# A nanobody against a Ligilactobacillus GT2 glycosyltransferase

We begin with a 122-residue nanobody that sat across a helix and a neighboring strand of its target, a GT2 family glycosyltransferase from Ligilactobacillus.

The target's sequence: MVKVSIGVPVYNVEVYLRECLDSIMNQTFKDFEVIMVDNGSTDNSFNICQEYVARDKRFKLIHQENKGLAGARNTCLKYMHSEYTTWIDSDDVVNNNYLERLLTVQAETGADIVKY

The starting nanobody: QVQLVESGGGLVQPGGSLRLSCAASGRPLSPEYILTAAWFRQAPGQGLEAVATIIISSGRTYYADSVKGRFTISRDNSKNTLYLQMNSLRAEDTAVYYCAAQERGESVLDYWGQGTLVTVSS

Every structure and binding outcome here was predicted by computer, with nothing measured at the bench. Residues are numbered sequentially along each chain, without an antibody numbering scheme.

The nanobody's T36 in CDR1 and T53, I55 and Y62 in CDR2 gathered around target F46. Framework residues F40, A50 and W112 lay farther along the same target helix. In CDR3, V108 and L109 met that helix near target V53, while S107 paired its backbone with target L61 on the strand. This design was our first lead, and each mutant was built from, and compared with, the current lead.

## Along the helix and onto the strand

We start with L109→R, at a CDR3 leucine that rested against target V53 and A54. The mutant was predicted to bind worse and was set aside. It could not be placed reliably on the target, but a long, charged arginine probably suited this small nonpolar patch poorly.

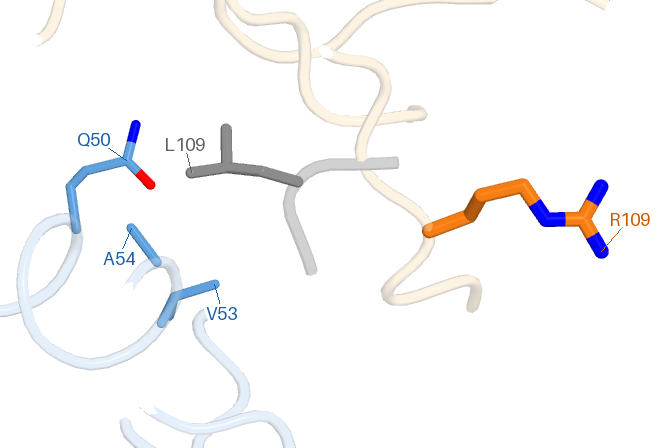
L109→R overlaid on the earlier pose, with the old side chain gray, the new one orange, and target Q50, V53 and A54 blue. Throughout, dashed lines are the polar contacts of just the one model drawn; a bond that most other predictions lack is treated as absent in the text.

T36→N changed a CDR1 threonine that touched target F46. Predicted affinity increased, and this became the current lead. Asparagine kept the F46 contact and added a hydrogen bond to target Q50, plausibly because its amide reached farther than threonine's hydroxyl.

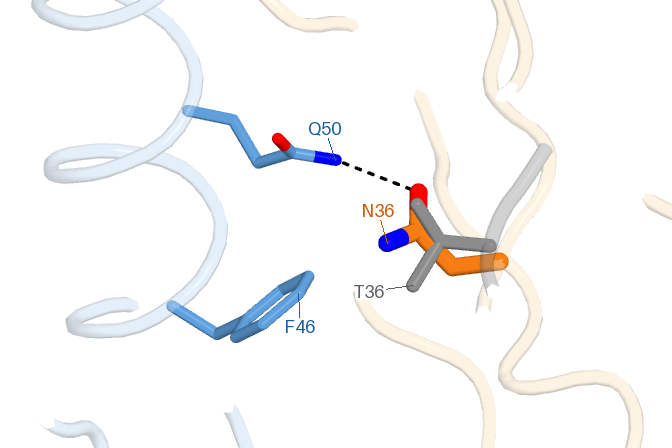
T36→N beside target F46 and Q50.

S107→N + L109→V altered two CDR3 residues: the serine lay against target K60 and bonded to the L61 backbone, and the leucine covered target V53 and A54. Predicted binding was greatly reduced, and neither edit was kept. No dependable pose emerged. Valine may have fallen short of the helix, but either edit could have been responsible.

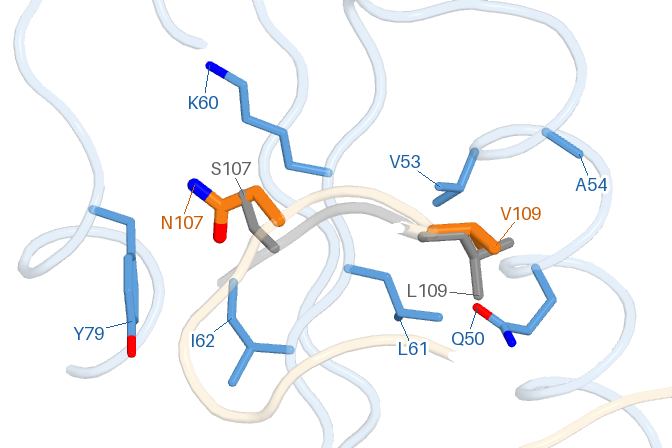
S107→N + L109→V with target V53, A54, K60 and L61 among the residues drawn.

In Y62→E + L109→I, the same leucine changed along with a CDR2 tyrosine that touched target F46 and N47 and hydrogen-bonded to the S41 backbone. This was a far poorer predicted binder, so the lead stood. Its placement was uncertain. Trading an aromatic ring for a charge beside F46 seemed costly, although isoleucine's different branching could also have mattered.

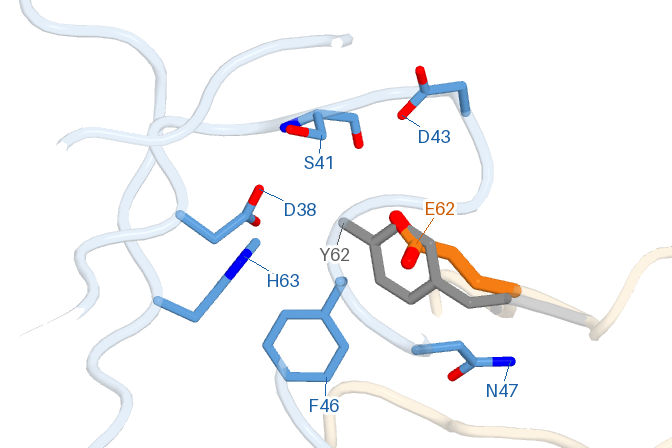
Y62→E overlaid on the earlier pose, near target S41, F46 and N47.

S107→L returned to the serine that touched target K60 and paired with L61. The edit was computed to be favorable and was carried forward. Leucine preserved both interactions and also reached target I62 and Y79, although binder L109 lost contact with target A54. The likely gain was burial of nonpolar surface that serine had been too small to cover.

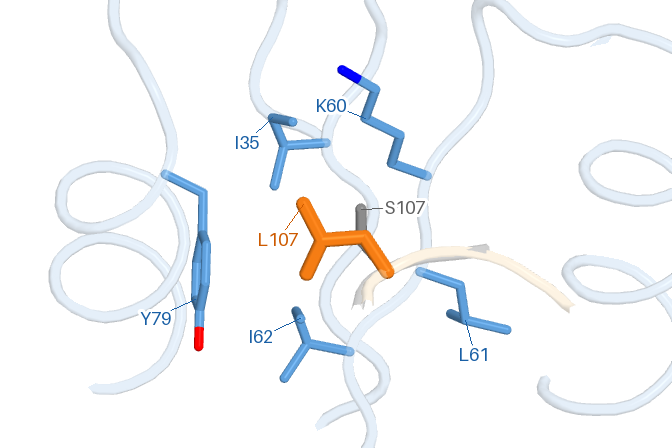
S107→L among target K60, L61, I62 and Y79.

## The loop margins and the surroundings of target F46

P31→S + E106→S combined a CDR1 proline that had no lasting target contact with a CDR3 glutamate that only grazed target L61. Predicted binding was improved, and both serines joined the current lead. Their contacts were much as before and did not explain the gain, nor could the two edits be separated.

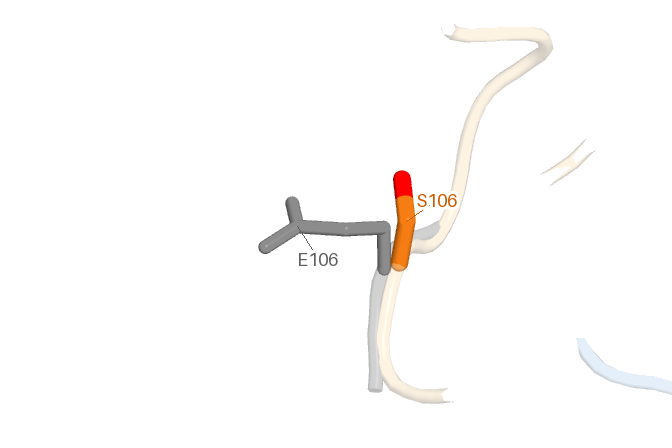
E106→S, with no target residue close enough to draw.

E32→D shortened an acidic CDR1 side chain that made no consistent contact with the target. Predicted binding was essentially unchanged, and E32 stayed. Aspartate found no partner either, as one might expect of a conservative edit away from the interface.

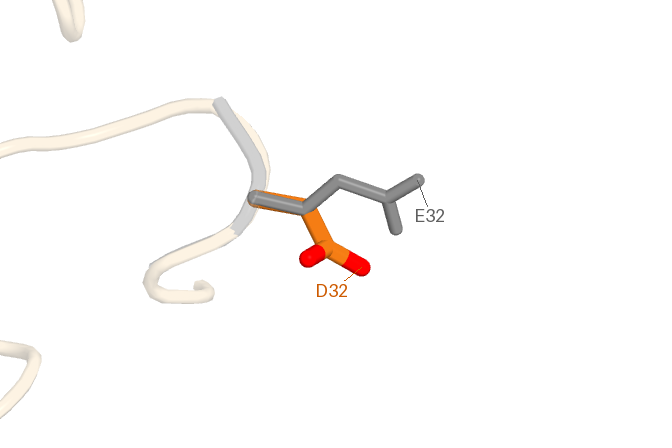
E32→D, with no target residue within drawing range.

N36→V + L109→R replaced the asparagine that touched target F46 and bonded to Q50, together with the leucine, which by then leaned on target Q50. Predicted affinity decreased sharply, and the pair was dropped. The model gave no trustworthy arrangement. Valine had no side-chain group for hydrogen bonding, and arginine had already been unfavorable alone, so both may have contributed.

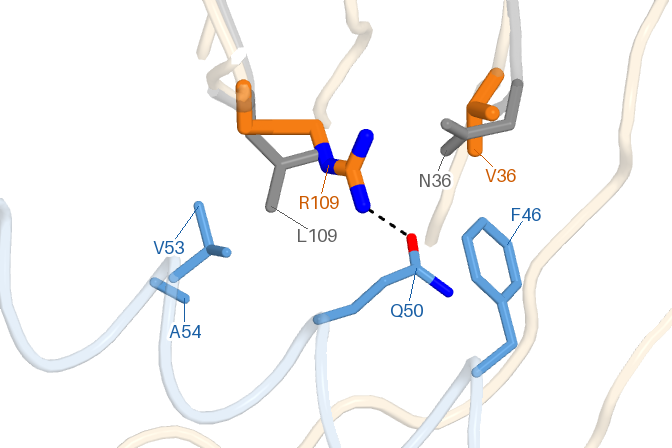
N36→V + L109→R with target F46, Q50, V53 and A54.

T53→Y changed a CDR2 threonine that sat against target F46 and hydrogen-bonded to N47. The mutant was predicted to bind far worse and went no further. It had no well-defined pose, and my reading is that a tyrosine ring was too bulky so close to the helix.

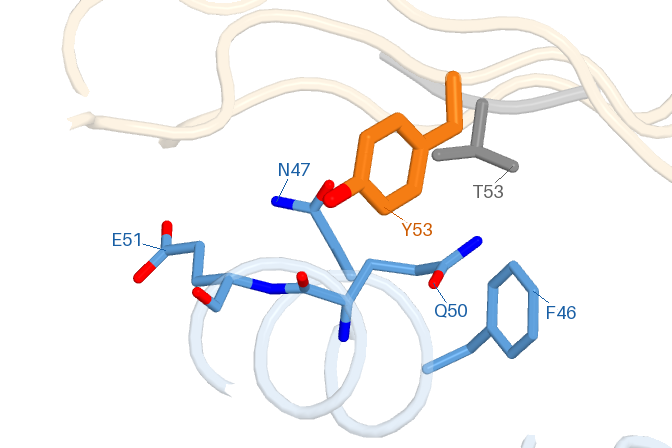
T53→Y near target F46, N47, Q50 and E51.

L35→D + T53→V changed that same threonine plus a CDR1 leucine with no regular target partner. The result was a better predicted binder, which became the current lead. Binder V53 nestled against target F46 and N47 without the old hydrogen bond, and D35 brushed target F46 and H63. Elsewhere, binder Q102 gained a hydrogen bond to target Q50 and L109 regained target A54, while R60 lost its bond to the target G40 backbone and V108 left target V53. Valine, shaped like threonine but nonpolar, may have suited the F46 ring, though this mutant could not apportion the credit.

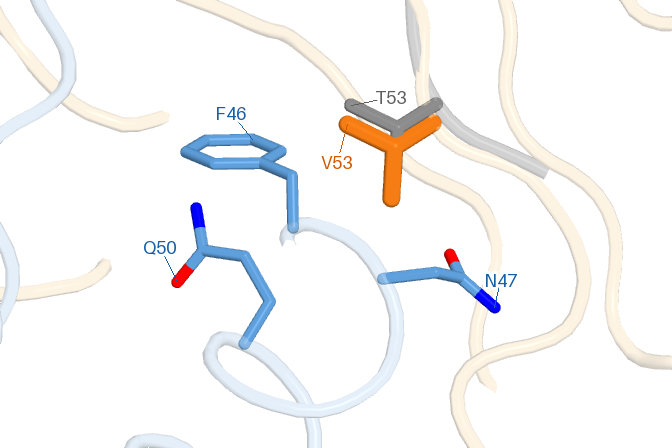
T53→V beside target F46, N47 and Q50.

N36→E put an acid in place of the amide that touched target F46 and bonded to Q50. It was computed to be strongly unfavorable, and N36 remained. There were no reliable contacts to inspect, but glutamate's extra length and negative charge were probably hard to accommodate against an aromatic ring.

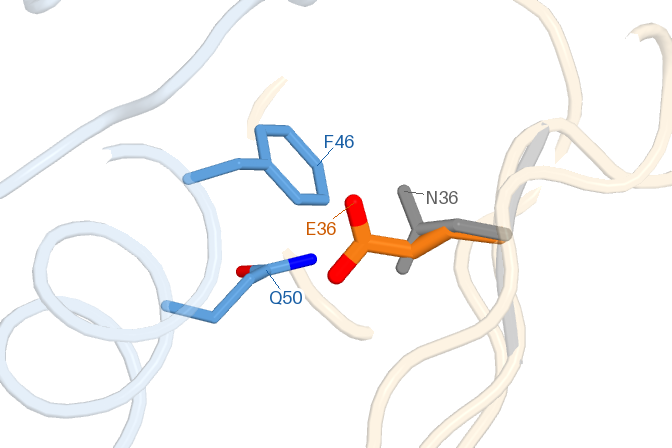
N36→E overlaid on the earlier pose, with target F46 and Q50.

I55→H + L109→V exchanged a CDR2 isoleucine lying against target F46 and H63, and the leucine spanning target Q50, V53 and A54. Predicted affinity decreased steeply, leaving the lead as it was. The complex could not be modelled with confidence. A more polar ring at one site and a shorter chain at the other may each have loosened the fit.

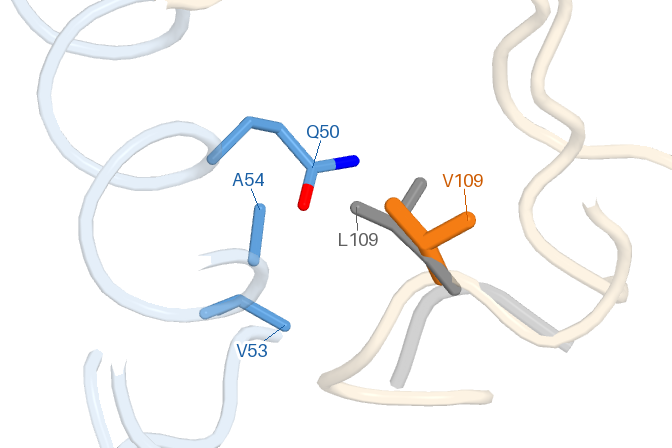
L109→V overlaid on the earlier pose, facing target Q50, V53 and A54.

R60→K swapped basic residues in CDR2, where arginine hydrogen-bonded to the backbone of target S41. Predicted binding stayed about the same, and arginine was retained. Lysine made the same bond, suggesting that either long, flexible donor could serve here.

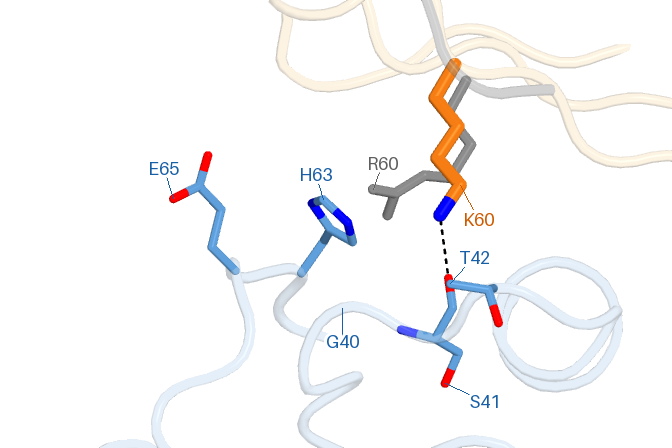
R60→K near target G40, S41 and T42.

D35→I replaced the CDR1 aspartate that only skimmed target F46 and H63. This mutant was predicted to bind much worse, so D35 stayed. The isoleucine held no persistent contact, and binder I55 lost target H63, although V108 recovered target V53. Those shifts hardly explained so large an effect. Since the earlier leucine had also been nonpolar and disengaged, aspartate may have helped by shaping the loop.

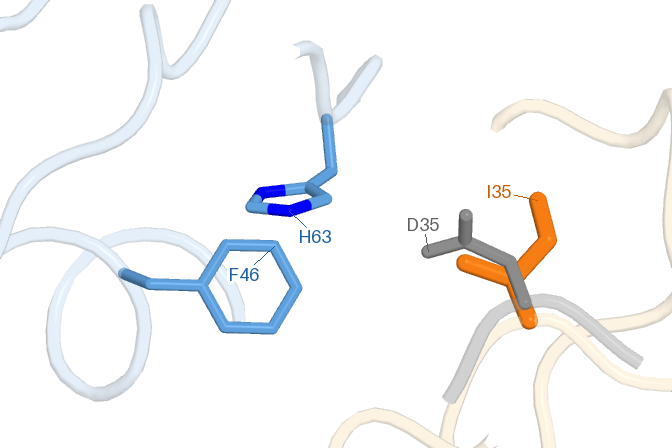
D35→I with target F46 and H63.

## Where CDR3 and CDR1 meet the strand and helix

L107→W enlarged the residue that covered target K60, I62 and Y79 and paired with the L61 backbone. Predicted binding was reduced, and leucine was kept. Tryptophan retained those interactions and also pressed against target I35, V37 and L61. Broader contact was evidently not enough, perhaps because the rigid ring fitted only with strain.

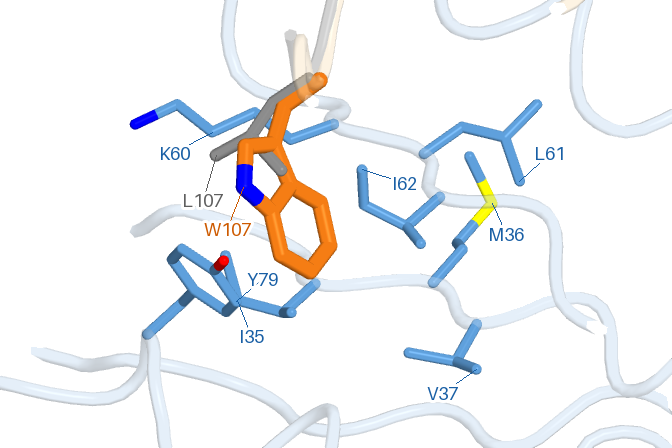
L107→W among target I35, V37, K60, L61, I62 and Y79.

N36→G + L109→P edited the asparagine at target F46 and Q50 and the leucine at target Q50, V53 and A54. The pair was computed to be highly unfavorable and was discarded. No convincing pose was found. Glycine removed the bonding side chain and proline could have distorted CDR3, but their separate effects were unknown.

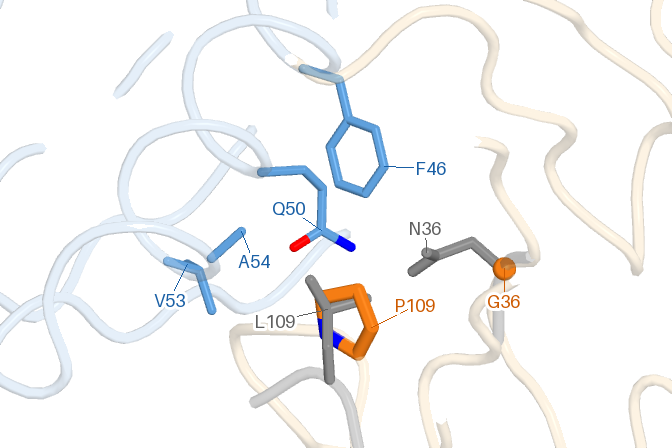
N36→G + L109→P overlaid on the earlier pose, with target F46, Q50, V53 and A54.

Q102→R changed a CDR3 glutamine that bridged helix and strand, hydrogen-bonding to target Q50 and the L61 backbone. Predicted affinity decreased, and glutamine remained. Arginine kept both bonds and lay against L61, and binder V108 regained target V53. However, binder I55 lost target H63, R60 lost its bond to target S41, and L109 lost target V53. The longer side chain may have nudged the nanobody away from its other contacts.

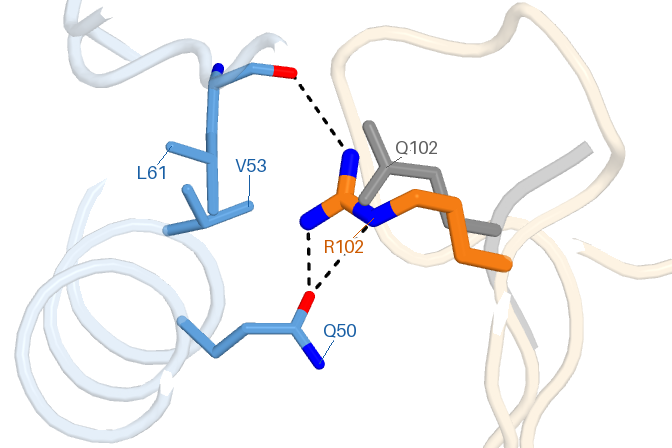
Q102→R beside target Q50, V53 and L61.

N36→H + L107→M replaced the asparagine that met target F46 and Q50 and the leucine that met target K60, L61, I62 and Y79. The mutant was a poorer predicted binder and was not adopted. Both new residues kept their predecessors' contacts, and V108 again reached target V53. But binder V53 and Y62 lost target N47, and Q102 lost its bond to target Q50. Histidine's ring may have crowded its neighbors, although methionine's flexibility could also have carried a cost.

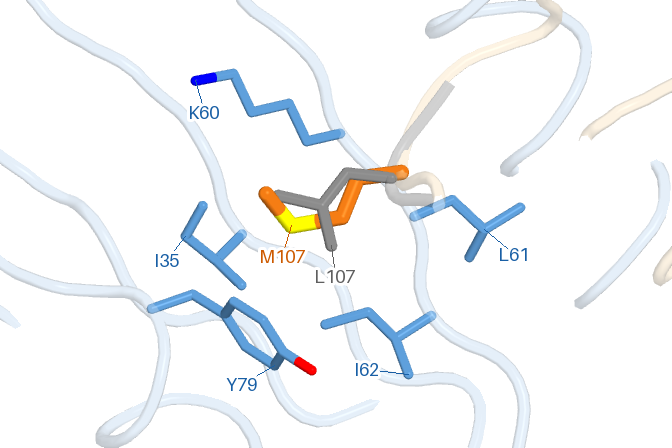
L107→M with target I35, K60, L61, I62 and Y79.

## The interface as a whole

The top-ranked design carried P31→S + L35→D + T36→N + T53→V + E106→S + S107→L. It was predicted to bind far better than the start, with a confidently modelled interface.

Its sequence: QVQLVESGGGLVQPGGSLRLSCAASGRPLSSEYIDNAAWFRQAPGQGLEAVAVIIISSGRTYYADSVKGRFTISRDNSKNTLYLQMNSLRAEDTAVYYCAAQERGSLVLDYWGQGTLVTVSS

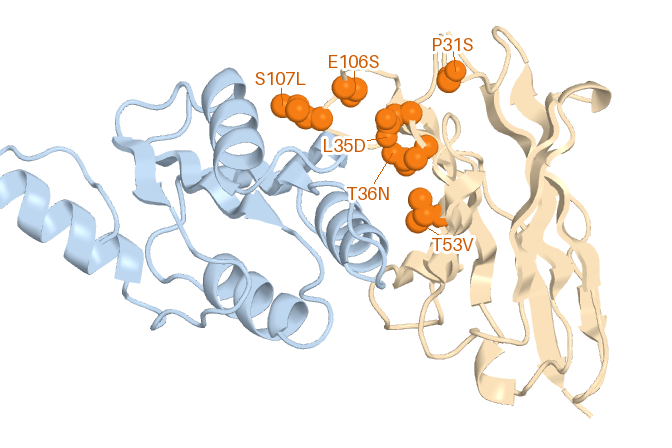
The whole final complex, with the target pale blue, the nanobody pale orange, and side chains that differ from the start as orange spheres.

So what did this target want? Around target F46, the predictions favored a snug, largely nonpolar collar of binder V53, I55 and Y62. At target Q50, they favored the neutral amides of binder N36 and Q102. On the strand, they favored a medium-sized hydrophobic residue at binder position 107, reaching target I62 and Y79 while keeping the backbone pairing with L61.

Binder L109, with framework F40 and W112, covered the helix around target A54. Every mutant that replaced this leucine was predicted to bind worse, though only arginine was tested alone. Aspartate was strongly preferred to isoleucine at binder position 35 despite its faint contacts, whereas positions 32 and 60 tolerated edits that kept their charge.

The predictions argued against charge at binder positions 36, 102 and 109, and against large rings at 53 and 107. Overall, they favored side chains sized to their sites, which added a contact while leaving most neighboring contacts in place.